Q: The target is an AA1-like domain-containing protein from Pyricularia: MWRISTLLQAILCLQAHAAVTQPEQPLIAFNVMNLTAKAETLSHRVEYNFLVRTTHSGPMVQCNSLQTNLNESLSNVSMTSCDPNSGLSFSWRQFNDGHAELMLLRKMSDTLPVRDVGIHTISSDEIGEVASGTQFEHQAYLGPSNFTVPVVRVY
The starting design is a 69-residue minibinder: NSDESDEEIMRRFDKSMPVLIPQLVGSGASEALIKNFILIVYRAFGMDPTPDQIREIAQIVLERRRAAQ

Predicted complex (target, then binder):
Amino acid sequence: MWRISTLLQAILCLQAHAAVTQPEQPLIAFNVMNLTAKAETLSHRVEYNFLVRTTHSGPMVQCNSLQTNLNESLSNVSMTSCDPNSGLSFSWRQFNDGHAELMLLRKMSDTLPVRDVGIHTISSDEIGEVASGTQFEHQAYLGPSNFTVPVVRVY
Amino acid sequence: NSDESDEEIMRRFDKSMPVLIPQLVGSGASEALIKNFILIVYRAFGMDPTPDQIREIAQIVLERRRAAQ
């Protein structure tokens, strides 16, 4: 269980009284394209695929994960690297109320802890079962394939 | 970094959140987006915040925004 720590509370109070001149930075975004996430009933595979563009004119980065899941449902994906030279990683987390989180993380350096991080929340209505032929249903992502993920820089 | 102690992780969290707050105050972001960014900072350090924890910080942002108007 995490509370706002005593140090964090003191820092927040100091910012209320001091003229903090931290530079205002524009919020950045990752553009997700062609997102698919589906559990295959017969192969026991869960597959995640999408593209990410981290700048408006930059290269598209391929992100994917292929896992085995005997329950034929979408599963958690621990933080997994996308294209190795991109610095980009993603995770997919299922919650008990049926929603999920797609987290995108871009390392700015191999040695510094600075990261650009975004989370897209996927409502339970965007995950559902899709008929595969006449006999089996499998879980899949049913929401928009393309969307923007607001990002914050975390030190 | 999985090698960091809980104390080191909390210290970095405590440095990260105050940097975010002024950016949110100046951004014009909706309350929902403010809460999303606060969640991101918690998740970036492997934390599972409660709704009350997120709401508390979001209210600080909204209060400062009102005071700056």
Where do they meet?

A: Binder helix 2 lies across target strands, with I40 against target V117, G118, I119 and V152. Binder R43 and D48 pair with target E101 and R93, while helices 1 and 3 touch the target's N-terminal helical region. All structures and outcomes here come from computation, not from measured affinities.

Q: Each mutant is compared with the parent sequence, the best design so far. Do the binder edits Q23G, N36V and I40V disrupt association?

A: Yes, severe disruption is predicted, and no reliable pose emerges. In the parent sequence, Q23 only grazes the target, but N36 hydrogen-bonds to the target's I119 backbone and I40 fills a hydrophobic patch. Valine cannot make that side-chain bond and is shorter than isoleucine. Either loss could matter, though the edits are not separated.

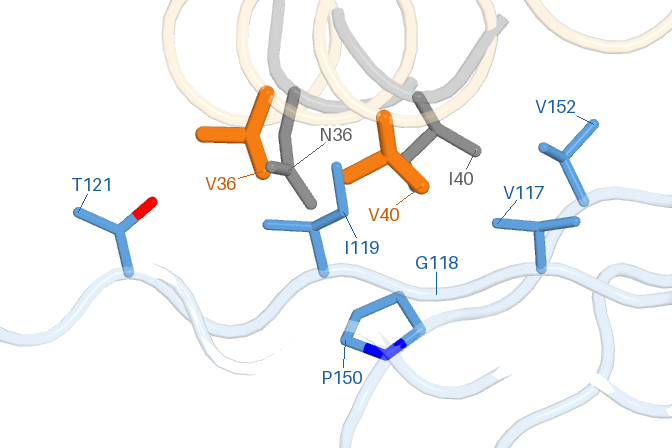
I40V and N36V, overlaid on the earlier pose near target V117, I119 and V152, with old side chains gray, new ones orange and target residues blue. The close-ups each come from a single predicted structure, whose polar contacts are dashed; a bond that most other predictions lack is treated as absent in the text.

Q: Any binding benefit from A68L?

A: Yes, a predicted benefit, and this mutant becomes the parent sequence. Neither residue at this end of helix 3 keeps contact with the target, so the effect seems indirect. The pose shifts: binder R12 gains hydrogen bonds to the backbones of target P113 and Y155, while helix 1 loses packing against target W2 and L8.

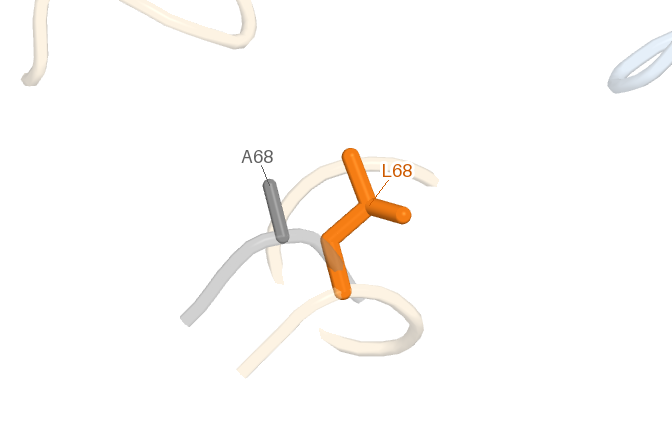
A68L, with no target residue close enough to draw.

Q: Does the V19L, I21N, A44L mutant weaken or strengthen association?

A: It weakens it greatly in the prediction, and the binder sits differently. Binder position 19 leaves target Y155, and N21 makes only glancing contacts where I21 has no steady ones. Binder A44 nestles against target V117 and V154, whereas L44 keeps only V154. Leucine may be too bulky there, but it is not tested alone.

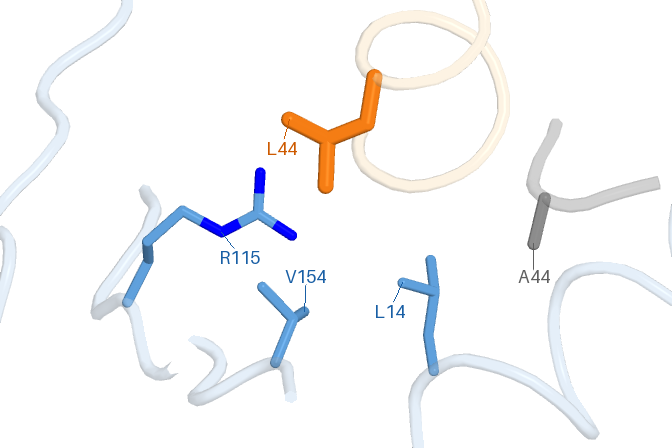
A44L near target L14, R115 and V154, with the old binder overlaid on the new pose.

Q: Do V19L and L20M disrupt association?

A: No, predicted association is about the same, so the parent sequence stays. Despite a shifted pose, binder L19 still rests on target Y155 and M20 on target V152, both remaining hydrophobic. This suggests that V19L alone does not explain the previous result.

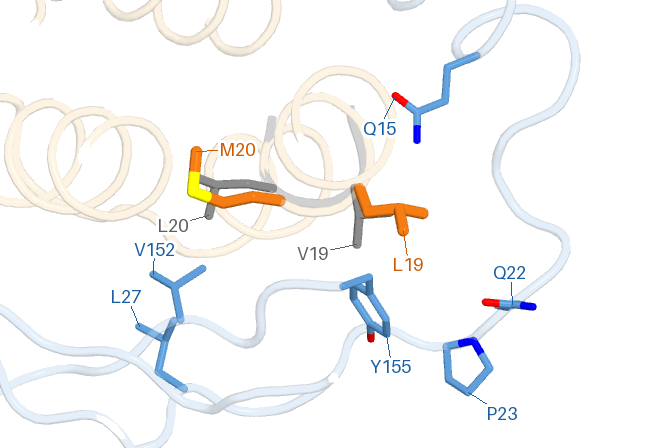
V19L and L20M, with target residues including L27, V152 and Y155.

Q: Any benefit from E4L with P18G?

A: Yes, a predicted gain, and both edits are carried forward. Neither position, in the opening loop or helix 1, holds a steady target contact before or after. As the pose shifts, binder R12 trades its hydrogen bond to target P113 for packing and no longer sits close to the like-charged target R115. Less repulsion may help, but neither edit can be credited individually.

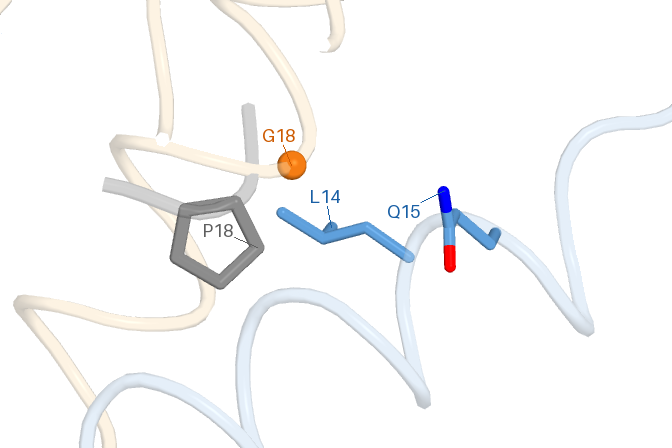
P18G near target L14 and Q15.

Q: Do S16G and Y42E weaken or strengthen association?

A: They are predicted to weaken it sharply, with a different pose. Binder S16, in helix 1, packs against target V154 and hydrogen-bonds to the Y155 backbone, and glycine does neither. Binder E42 forms a salt bridge with target R45 where Y42 has no steady contact, but that evidently does not compensate.

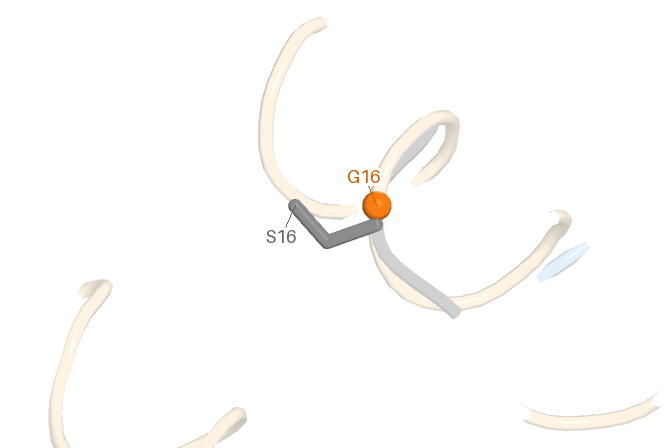
S16G, with the old binder overlaid on the new pose and no target residue close enough to draw.

Q: Does S16F by itself disrupt association?

A: Yes, drastically in the prediction, leaving no trustworthy pose. Phenylalanine lacks serine's hydroxyl and needs far more room. This single edit suggests that the spot beside target V154 and Y155 suits a small hydrogen-bonding residue.

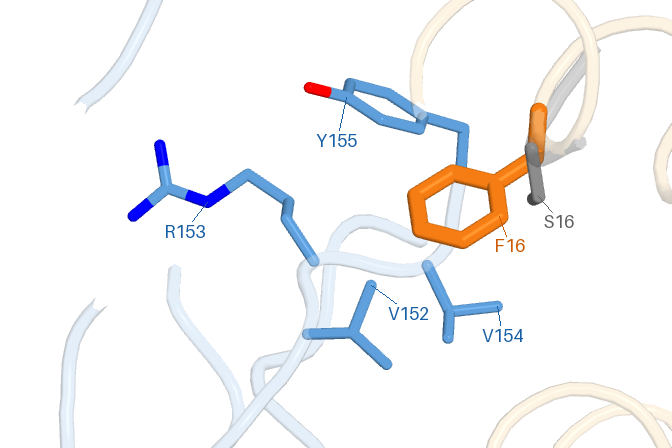
S16F overlaid on the earlier pose, beside target V152, R153, V154 and Y155.

Q: Any benefit from S16P, G18A and R64F?

A: None. They are a major predicted liability, and the pose is uncertain. In the parent sequence, G18 has no steady contact and R64 only brushes target Q15. Proline removes the S16 hydroxyl and may distort helix 1. The edits are not separated, but all the S16 replacements share the loss of that hydrogen-bonding group.

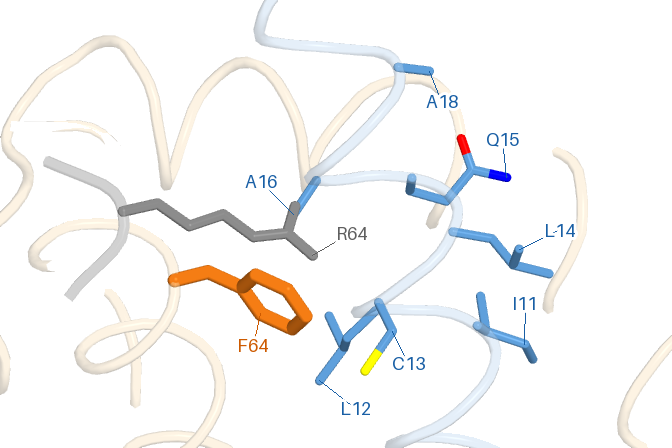
R64F near target residues including L12, L14 and Q15.

Q: Does the N36H, F37H, I60V mutant weaken or strengthen association?

A: It strengthens it, by prediction, and becomes the parent sequence. Binder H36 preserves the hydrogen bond to the target's I119 backbone and adds packing against I119 and P150, plausibly because histidine is both a polar group and a flat ring. Binder H37 keeps target L27 and exchanges P150 and V151 for V152. Position 60 stays without steady contact. Binder L24 and S27 also settle against target L27. The gain belongs to the edits as a set.

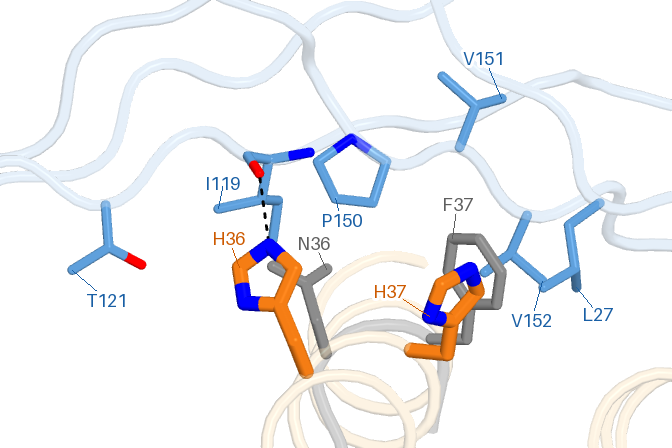
F37H and N36H, with target residues including L27, I119, P150 and V152.

Q: Does D14N disrupt association?

A: No, predicted association is essentially unaffected, and the edit is not kept. Neither side chain at this helix 1 position touches the target steadily, so its charge appears to matter little.

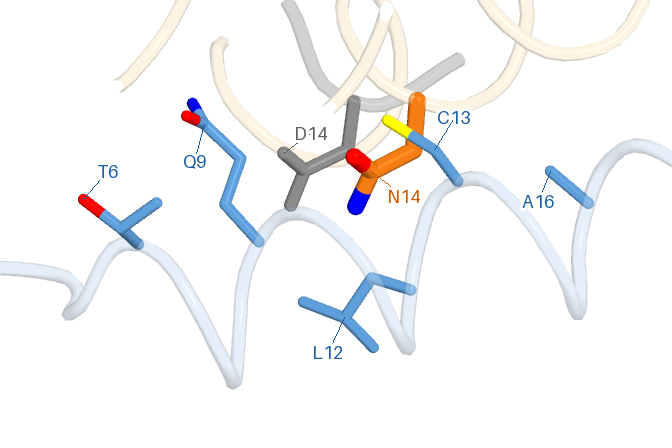
D14N near target residues including Q9, L12 and C13.

Q: Any benefit from R12L, K15M and H37L?

A: None. The predicted penalty is large, with no dependable pose. In the parent sequence, R12 and K15 lie against target Y155, R12 also touches P113, and H37 meets L27 and V152. The mutant removes long, charged side chains from around Y155 and a ring from position 37. Which loss matters most is unresolved.

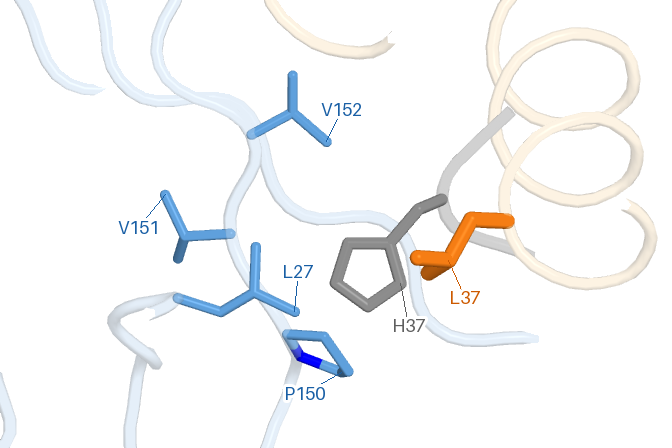
H37L near target L27, P150, V151 and V152.

Q: Do K15N, Q23N and L39N weaken or strengthen association?

A: Neither, in the prediction, so the parent sequence stands. Binder N15 largely lets go of target Y155, and N39 loses a marginal contact with target E101. Binder N23 turns a light touch into a hydrogen bond to the target's Q25 backbone. Elsewhere, binder A44 gains a backbone hydrogen bond to target R115 and binder D48 loses its salt bridge. These changes may offset each other.

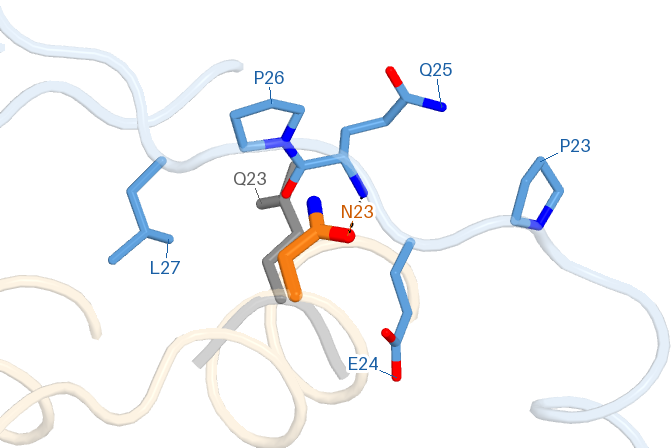
Q23N beside target P23 through L27.

Q: Does L33A disrupt association?

A: No, little change is predicted, and the edit is left behind. Binder L33, in helix 2, packs against target P150, which alanine does not reach. That contact seems dispensable, perhaps because binder H36 and I40 also cover P150.

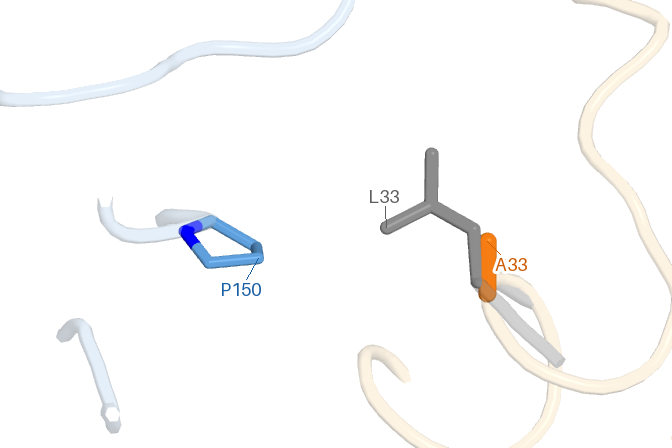
L33A beside target P150.

Q: Any benefit from D6W and I40W?

A: None. The pair is a large predicted liability. Binder W6 merely skims target W2, where D6 has no steady contact. Binder W40 remains on the hydrophobic patch but trades target V117 for G118, while binder H36 loses its hydrogen bond and L24 and S27 leave target L27. The bulky ring may displace its neighbours, although D6W could contribute.

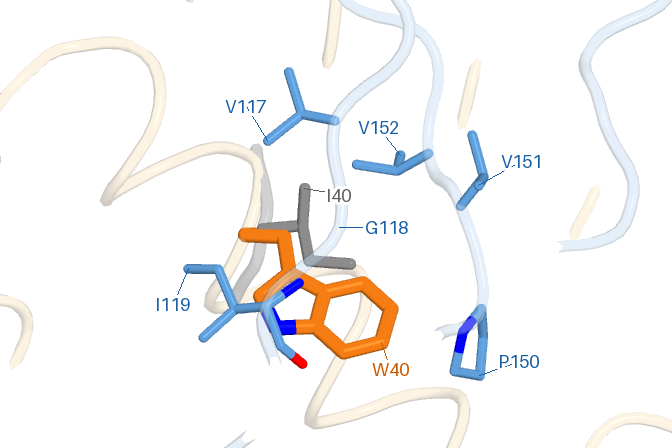
I40W against target residues including V117, G118, I119, P150 and V152.

Q: Does the P22Y, D48Q, Q53E mutant weaken or strengthen association?

A: It is predicted to do neither, and the parent sequence is retained. Binder Y22 packs against target A19, where proline only grazes E24, and E53 loses a faint contact with target R3. In the binder's loop, Q48 replaces the salt bridge to target R93 with a hydrogen bond, suggesting that a neutral polar partner can serve.

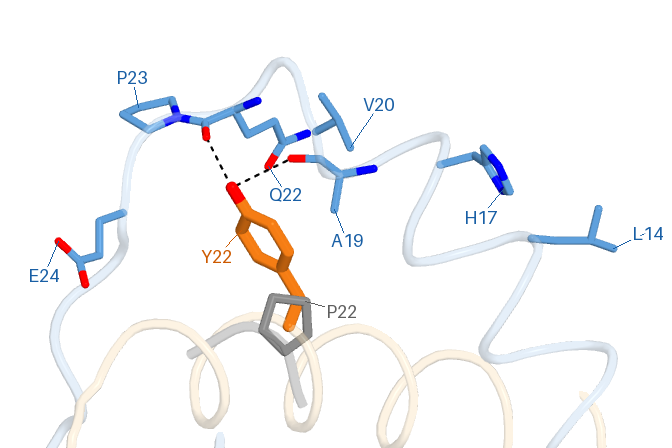
P22Y near target residues including A19, V20 and E24.

Q: Do L20H and F45Y disrupt association?

A: Yes, a weaker association is predicted, and the edits are dropped. Binder H20 and Y45 keep their packing on target V152 and V154, and add hydrogen bonds to the backbones of R153 and Y155, respectively. However, binder L24 and S27 lose target L27, and L33 loses P150. The new bonds may not repay the lost packing and the cost of burying polar groups.

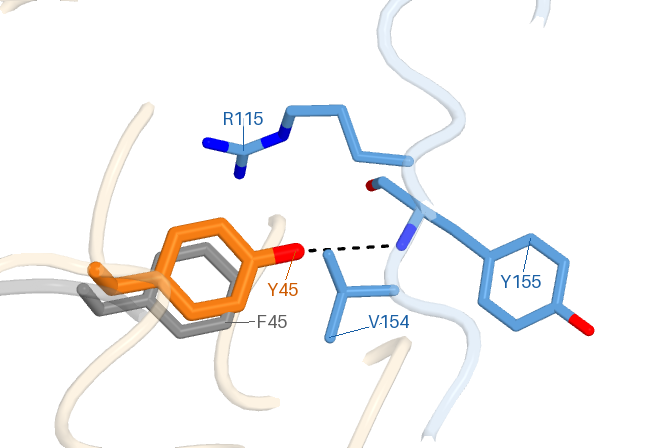
F45Y near target R115, V154 and Y155.

Q: Which design is best overall?

A: The one carrying E4L, P18G, N36H, F37H, I60V and A68L, predicted to bind far better than the start, with a confidently modelled interface: NSDLSDEEIMRRFDKSMGVLIPQLVGSGASEALIKHHILIVYRAFGMDPTPDQIREIAQVVLERRRALQ

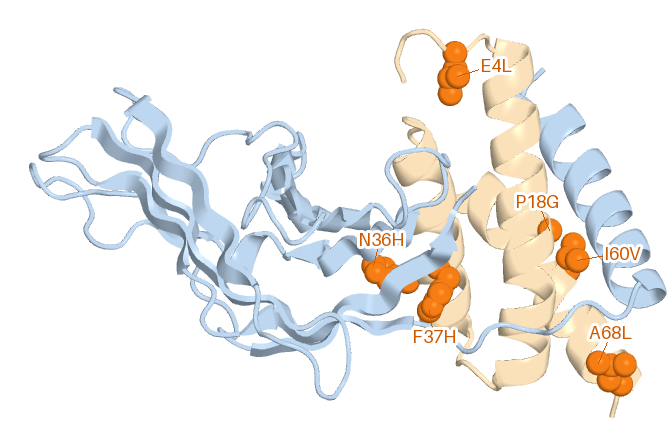
The final complex, with the target pale blue, the binder pale orange and side chains differing from the start as orange spheres.

Q: What does this target want from a binder?

A: The predictions favor hydrophobic coverage of target V117, I119, P150, V152 and V154, flanked by backbone hydrogen bonds. The clearest requirement is serine at binder position 16, reaching the target's Y155 backbone. Combined edits also point to isoleucine at 40, a small residue at 44, and histidines at 36 and 37, contacting target I119 and L27, respectively.

Binder positions 19, 20 and 45 appear to suit nonpolar side chains. The best design also keeps binder R12 against target P113 and Y155, R43 paired with target E101, and D48 with target R93, although glutamine seems acceptable at 48. Positions 14 and 33 are more forgiving.

The predictions argue against replacing S16 and, less directly, against resizing I40, enlarging A44, or adding polar groups at the expense of packing.